# Fitting a nanobody to the helical face of a mercury transport protein

The surface in question is a mostly helical patch on the periplasmic component of a mercuric transport protein from Alphaproteobacteria, where nonpolar side chains sit beside charged ones. The binder covering it is a nanobody.

Target sequence: MIRLIGATLVALPLASGGALAAERTVRLTVENMTCATCPIVVERSLKAVPGVDDVTVSMAEKSAIATFDDTKATVPALVDATTQAGFPSAQQR

Starting nanobody: QVQLVESGGGLVQAGGSLRLSCAASGFTSDDYVVAWYRQAPGKEREWVAAISTVSGSTRYADSVKGRFTISRDNAKNTVYLQMNSLKPEDTAVYYCNVYELLSRGGVGKYWGQGTQVTVSA

A model of the two together, with the target as the first chain:
């Protein structure tokens, strides 16, 4: 009787946590990268968003590729981060 | 109040070395990107190198790759530019430039006042 009640209540809720969500990779078109320091600033702006794991920035292609946990970060949050740093961006198809 | 102080400039013979320092104070964030720029008389300001103080990512202008090394000492909030194999073409005022990534979003941008580097033949 006693052992059944305590054990079952704790285990189930944690298994459905967001850790099962797949990582997502998106490409952003990034404006205003007119300086040689700009790619590092864009990279840091994106990596500062919780859930972003990897960022690659290309000044030549005016783009950033971000890999992130989509339970913690969203594309609108990524776009907002670069935009607030002075680099308006949008998701590429 | 944010302050950037460059130091380490001077007169050196071609082939010699100098180490520039950019000491930062008054920042509200530990996350900033530091760049060095230089401006020779009669020329436009030229980007030289940059480093992220958090990730350590670096970039260099082609004209200085293999000769200059940018680095950071986190304990001192100071970024260094080690300049080796100096050439007369490296003669310029060197400026520290900082992008501070703010916790609320956005960036602060700051410039130092510069330090003179003169390389004689």
């Amino acid at each position: 009787m006693i052992r059944l009640i305590g054990a079952t209540l704790v285990a189930l809720p944690l298994a459905s946590g967001g850790a099962l969500a797949a990582e997502r990779t998106v490409r952003l078109t990034v404006e205003n990268m007119t300086c040689a320091t700009c790619p590092i600033v864009v990279e840091r702006s994106l990596k500062a968003v919780p859930g972003v794991d990897d960022v690659t920035v290309s000044m030549a292609e005016k783009s950033a590729i971000a890999t992130f946990d989509d339970t913690k970060a969203t594309v609108p949050a990524l776009v907002d981060a670069t935009t607030q740093a002075g680099f308006p961006s949008a998701q590429q198809r | 109040q944010v302050q950037l102080v460059e130091s380490g400039g001077g007169l050196v013979q071609a082939g010699g070395s100098l180490r520039l320092s950019c000491a930062a104070s008054g920042f509200t964030s530990d996350d900033y990107v530091v760049a060095w720029y230089r401006q020779a008389p009669g020329k436009e300001r030229e980007w030289v190198a940059a480093i992220s103080t958090v990730s350590g990512s670096t970039r260099y202008a082609d004209s200085v790759k293999g000769r200059f090394t940018i680095s950071r000492d986190n304990a001192k909030n100071t970024v260094y530019l080690q300049m080796n194999s100096l050439k007369p073409e490296d003669t310029a005022v060197y400026y520290c430039n900082v992008y501070e990534l703010l916790s609320r979003g956005g960036v602060g941008k700051y410039w130092g006042q510069g330090t003179q580097v003169t390389v004689s033949a």

Every structure and binding outcome here is a prediction, and none has been measured. Residues are numbered sequentially along each chain, without an antibody numbering scheme. Each candidate carries mutations in the nanobody and is compared with the parent, the best design so far.

## Tyrosine 32 to arginine

This CDR1 mutation is computed to be favorable, and the candidate becomes the parent. Neither side chain touches the target steadily. The neighboring Val33 gains a contact with the target's Thr37, so the benefit may be indirect.

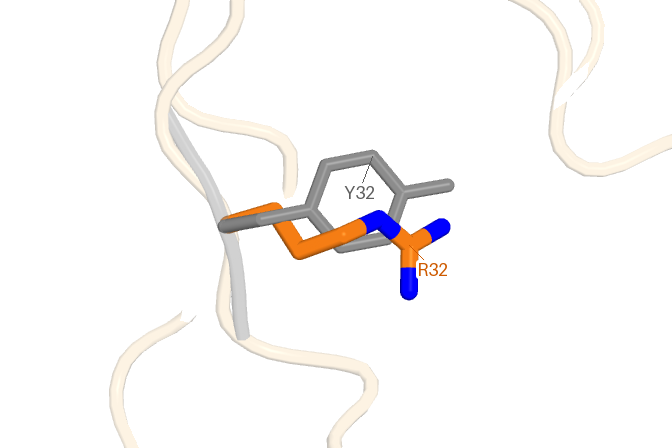
Tyrosine 32 to arginine, old side chain in gray and new in orange, with no target residue (blue in these close-ups) near enough to draw. Each close-up shows one of several predicted models, with close polar atoms joined by dashes; the description keeps to bonds found in a majority of the models.

## Aspartate 31 to threonine, glycine 105 to alanine

Together these are expected to hurt badly. In the parent, Asp31 forms a salt bridge with the target's Arg44, while Gly105 grazes Gln84. The candidate has no reliable docked structure. Losing the charge pair is a plausible cause, but either mutation could contribute.

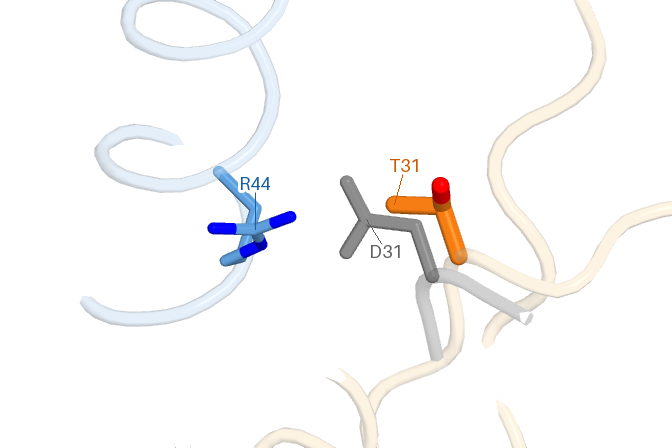
Aspartate 31 to threonine, beside the target's Arg44.

## Leucine 101 to tyrosine

A tyrosine at this CDR3 position is computed to be strongly unfavorable. Leu101 rests against the target's Arg44 and Ser45, and with the replacement the model cannot place the nanobody confidently. A long, rigid ring may not fit where leucine does.

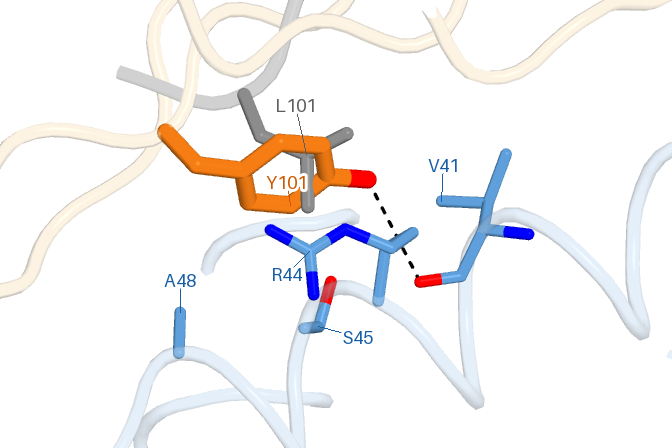
Leucine 101 to tyrosine, with the target's Val41, Arg44, Ser45 and Ala48.

## Valine 33 to threonine, glycine 106 to asparagine

The pair is expected to hurt considerably, leaving the binding mode uncertain. Val33 sits against the target's Thr37, Ile40 and Val41, whereas Gly106 only brushes Gln84 and Ala85. Threonine keeps valine's shape but brings a hydroxyl to a greasy spot, a possible cost that cannot be separated from the asparagine's.

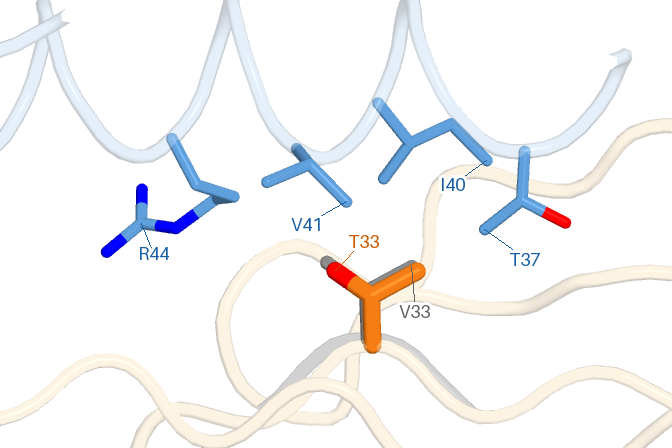
Valine 33 to threonine, with the target's Thr37, Ile40, Val41 and Arg44.

## Valine 33 to glutamate, threonine 58 to glycine

This candidate is computed to be highly unfavorable. No dependable complex emerges. Glutamate would put a charge against the same nonpolar patch, while glycine may loosen CDR2, where Thr58 just reaches the target's Ile40. Either could be responsible.

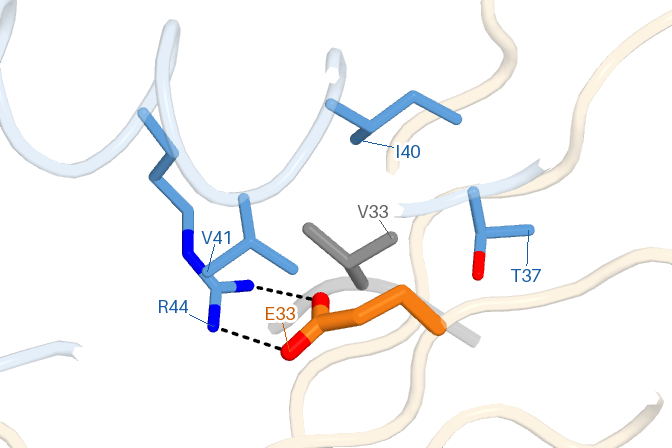
Valine 33 to glutamate, with the target's Thr37, Ile40, Val41 and Arg44.

## Alanine 50 to tryptophan

The computed effect is about neutral, so the parent stays. Alanine hardly reaches the target's Thr37 and Ile40, whereas tryptophan lies against both and hydrogen bonds to the backbone of Ala36. The nanobody's Tyr37 also gains a hydrogen bond to the target's Thr37.

However, Trp47 loses its own hydrogen bond to that threonine, Val33 slips off it, and Ser52 leaves the target's Arg44. Gains and losses seem to cancel.

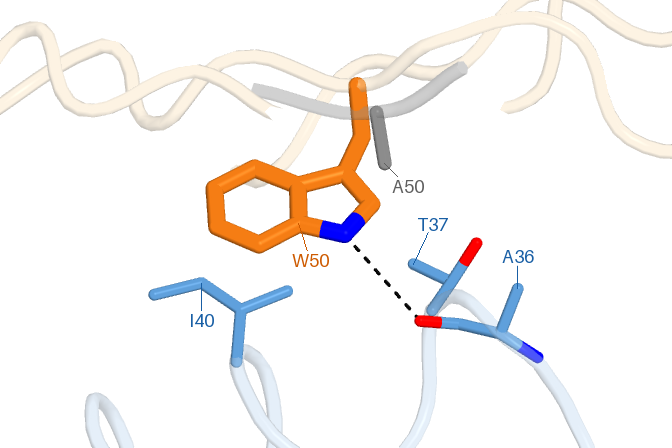
Alanine 50 to tryptophan, with the target's Ala36, Thr37 and Ile40.

## Alanine 50 to tryptophan, serine 57 to lysine

This combination is expected to help, and both mutations enter the parent. Trp50 makes the same contacts as before, with the same losses nearby, and Ser52 now leans on the target's Ile40. Where Ser57 only skims Ile40 and Glu43, the longer, positive lysine forms a salt bridge with Glu43. Since tryptophan alone is neutral, lysine probably supplies the gain, though it may need the tryptophan beside it.

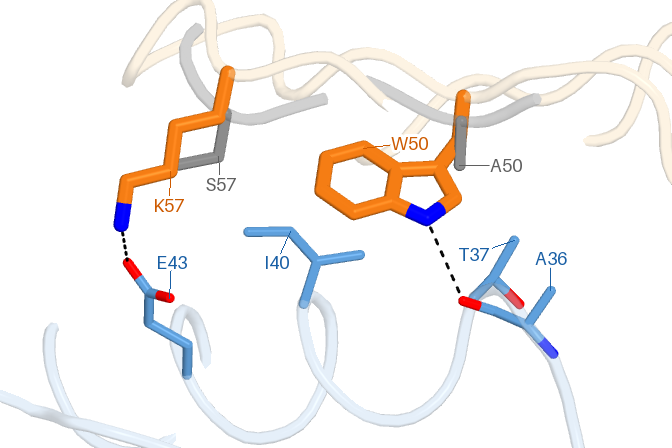
Alanine 50 to tryptophan and serine 57 to lysine, with the target's Ala36, Thr37, Ile40 and Glu43.

## Tryptophan 50 to tyrosine

Predicted binding is essentially unchanged, and tryptophan stays. Tyrosine still covers the target's Thr37 and Ile40 but drops the hydrogen bond to the Ala36 backbone. The nanobody's Arg59 takes over that bond and Lys57 settles against Glu43, which may compensate.

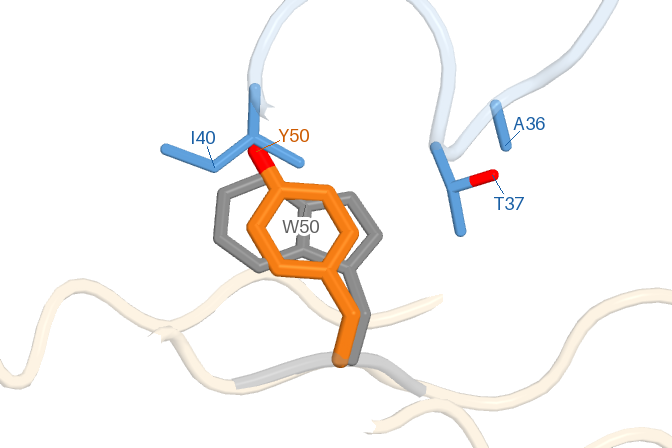
Tryptophan 50 to tyrosine, with the target's Ala36, Thr37 and Ile40.

## Aspartate 31 to tryptophan, leucine 101 to histidine

These mutations are computed to be very unfavorable, with no trustworthy docking. Both alter partners of the target's Arg44: tryptophan cannot make Asp31's salt bridge, and histidine puts a polar ring in place of Leu101's hydrocarbon. Their separate effects are unknown.

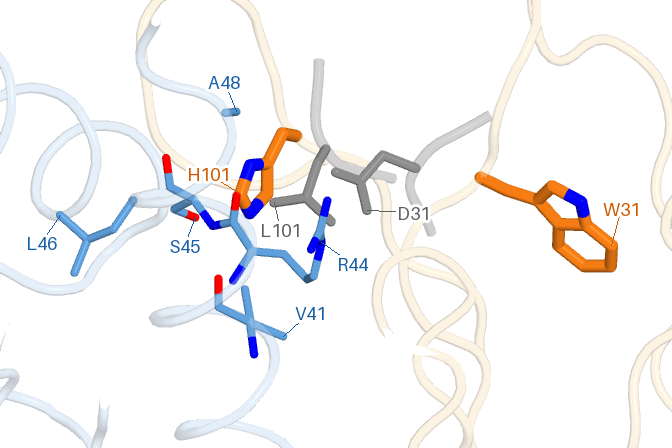
Leucine 101 to histidine and aspartate 31 to tryptophan, laid onto the parent's pose, with the target's Val41, Arg44, Ser45, Leu46 and Ala48.

## Tyrosine 99 to leucine

Leucine here is expected to hurt. Tyr99 in CDR3 presses on the target's Thr37 and Val41, but leucine makes only glancing contact with them, and Val33 loses Val41 too. Poorer coverage of that valine is a likely cost.

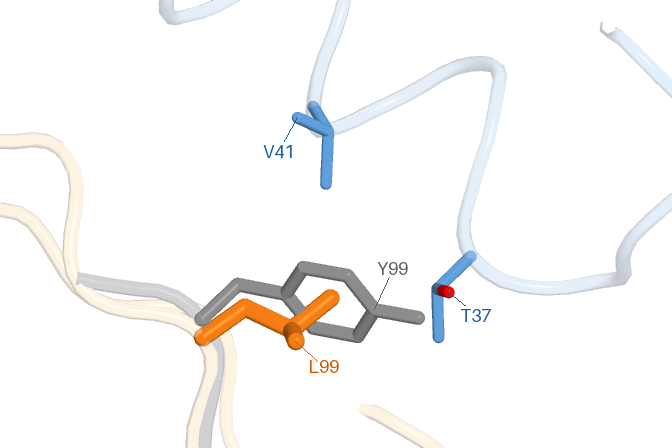
Tyrosine 99 to leucine, with the target's Thr37 and Val41.

## Valine 54 to proline

The mutation is computed to be sharply unfavorable. Val54 lies against the target's Arg44, while proline makes no lasting contact. Its ring also restricts the backbone and may reshape CDR2.

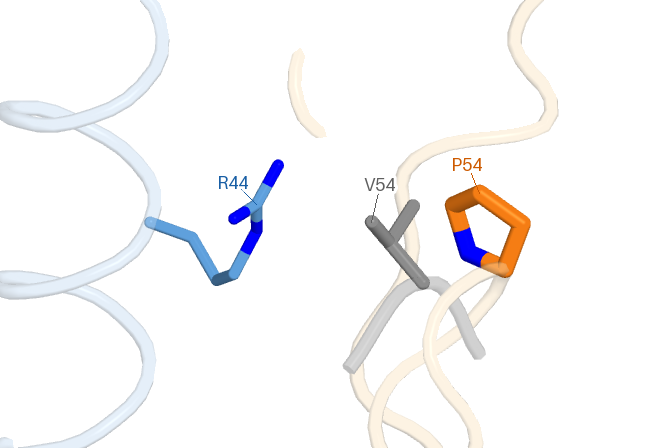
Valine 54 to proline, beside the target's Arg44.

## Tyrosine 99 to phenylalanine

This swap is expected to make little difference, and the parent is kept. Phenylalanine holds on to the target's Val41 while giving up Thr37, suggesting that tyrosine's hydroxyl and its Thr37 contact are dispensable.

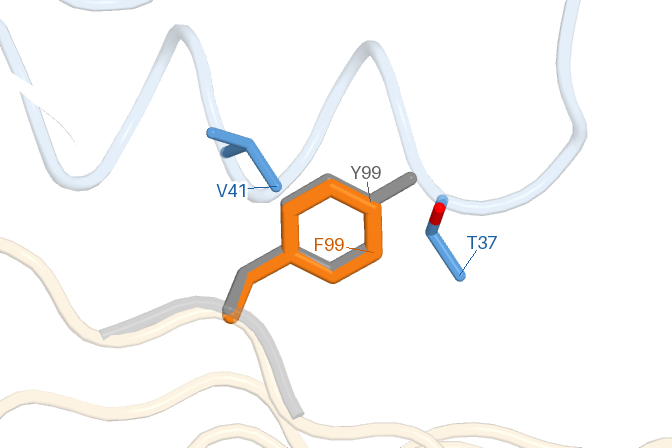
Tyrosine 99 to phenylalanine, with the target's Thr37 and Val41.

## Serine 52 to aspartate, valine 54 to tyrosine

The double mutation is computed to be unfavorable. Asp52 trades serine's contact with the target's Ile40 for a salt bridge to Arg44, and Tyr54 rests on Arg44 as valine does. The contacts do not clearly explain the decline, but an added salt bridge evidently guarantees nothing.

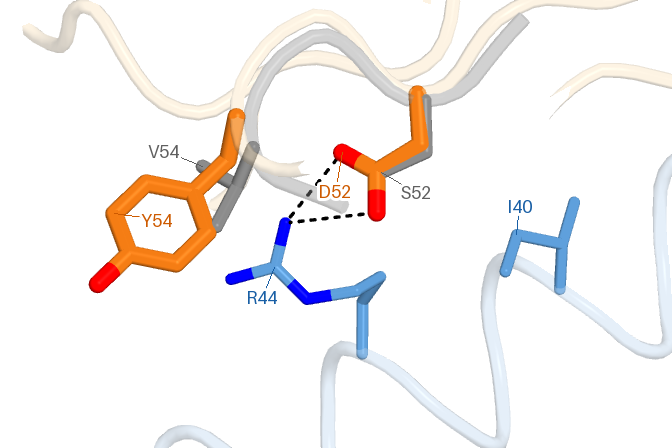
Serine 52 to aspartate and valine 54 to tyrosine, with the target's Ile40 and Arg44.

## Tryptophan 50 to arginine

Arginine is expected to hurt severely. Tryptophan's contacts with the target's Ala36, Thr37 and Ile40 give way to an uncertain complex. Alanine, tryptophan and tyrosine are all tolerated here, so the trouble is probably a charge against an uncharged surface.

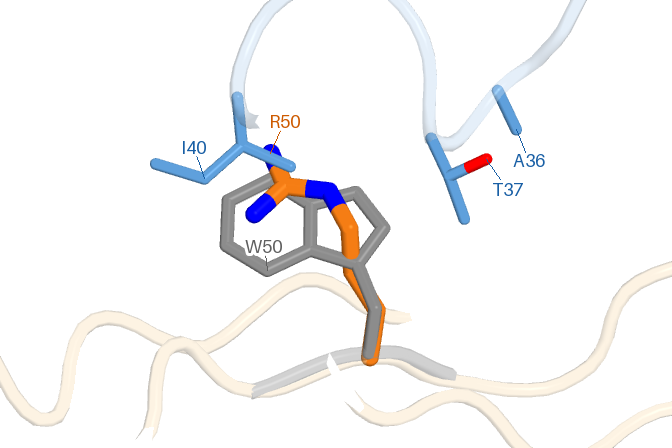
Tryptophan 50 to arginine, laid onto the parent's pose, with the target's Ala36, Thr37 and Ile40.

## Tyrosine 99 to threonine

Threonine is computed to be favorable and joins the parent. It keeps the contact with the target's Val41 and gives up Thr37, which the nanobody's Val33 now regains. A short, branched side chain may let its neighbor settle closer while still covering Val41, which leucine fails to do.

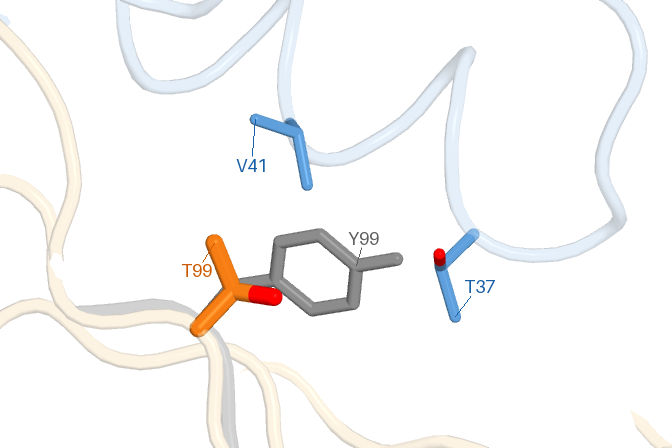
Tyrosine 99 to threonine, with the target's Thr37 and Val41.

## Glycine 105 to glutamate

This change is expected to hurt. Both residues only graze the target's Gln84, so contacts offer no explanation. CDR3 may depend on glycine's flexibility.

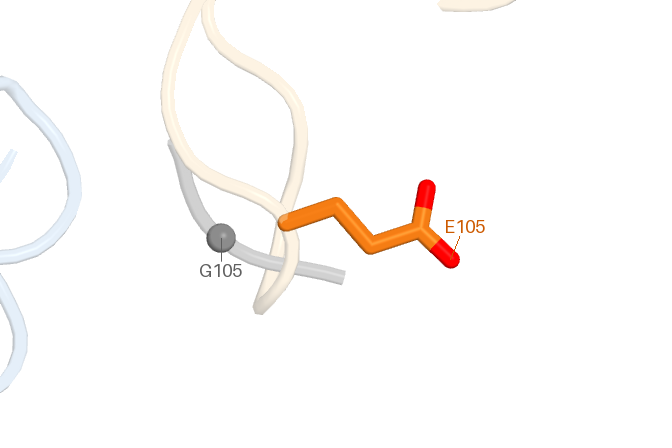
Glycine 105 to glutamate, with the old binder laid onto the new pose and no target residue near enough to draw.

## Serine 55 to alanine, glycine 106 to asparagine

Taken together, these are computed to be unfavorable. Position 55 loses its faint contact with the target's Ile40 and keeps one with Arg44, while position 106 loses Ala85 and still brushes Gln84. Gly105 gains a backbone hydrogen bond to Ala85, apparently too little to compensate. Neither mutation can be singled out.

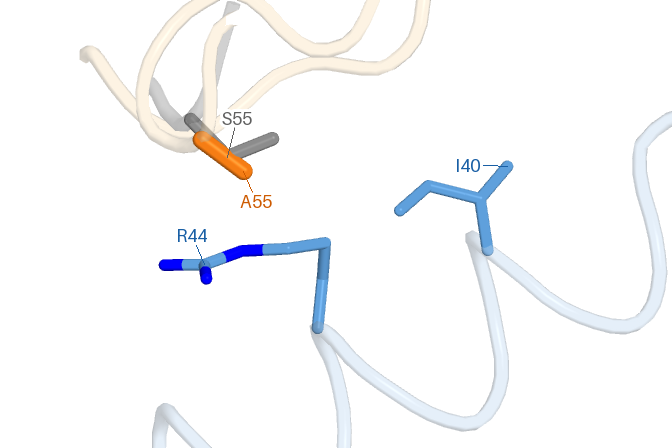
Serine 55 to alanine, with the target's Ile40 and Arg44.

## Serine 52 to asparagine

Asparagine is expected to hurt greatly. Ser52 tucks against the target's Ile40, and the candidate has no convincing bound arrangement. Crowding is possible, but the similarly sized aspartate still docks when paired with Tyr54, so size is unlikely to be the whole story.

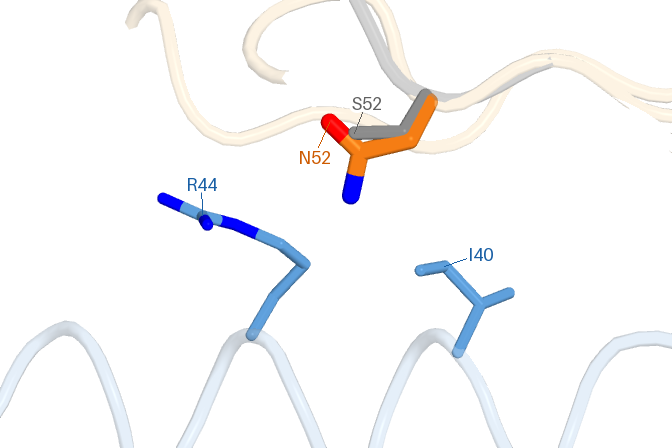
Serine 52 to asparagine, laid onto the parent's pose, with the target's Ile40 and Arg44.

## What this target wants from a binder

The best design carries tyrosine 32 to arginine, alanine 50 to tryptophan, serine 57 to lysine and tyrosine 99 to threonine. It is predicted to bind far better than the start, with a confidently modelled interface.

Best design: QVQLVESGGGLVQAGGSLRLSCAASGFTSDDRVVAWYRQAPGKEREWVAWISTVSGKTRYADSVKGRFTISRDNAKNTVYLQMNSLKPEDTAVYYCNVTELLSRGGVGKYWGQGTQVTVSA

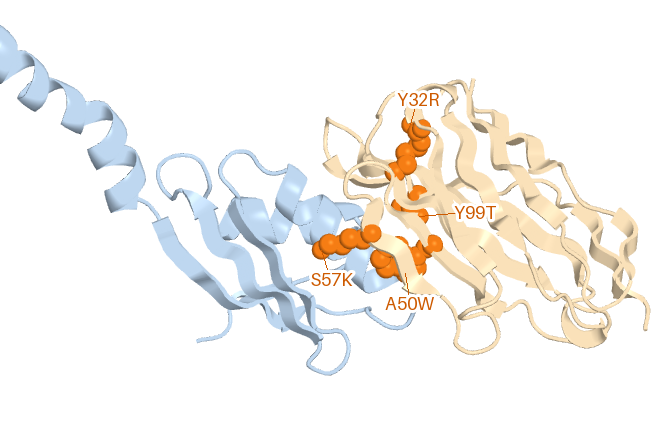
The whole complex, with the target in pale blue, the nanobody in pale orange and the mutated side chains as orange spheres.

The predictions favor uncharged side chains over the target's Thr37, Ile40 and Val41: nonpolar Val33, tryptophan or tyrosine at 50, small Ser52 and compact Thr99. On either side, the nanobody's Trp47 covers the target's Ala36, and Val107 covers Ala85.

The target's charged residues get complementary partners. Lys57 pairs with Glu43, and Asp31 pairs with Arg44, which Val54 and Leu101 also flank with hydrocarbon. Arg32 is favored without steady contact of its own.

The models argue against arginine at 50, asparagine at 52, proline at 54, leucine at 99, tyrosine at 101 and glutamate at 105. Replacing Asp31, Val33 or Gly106 also looks risky, although that evidence comes only from paired mutations.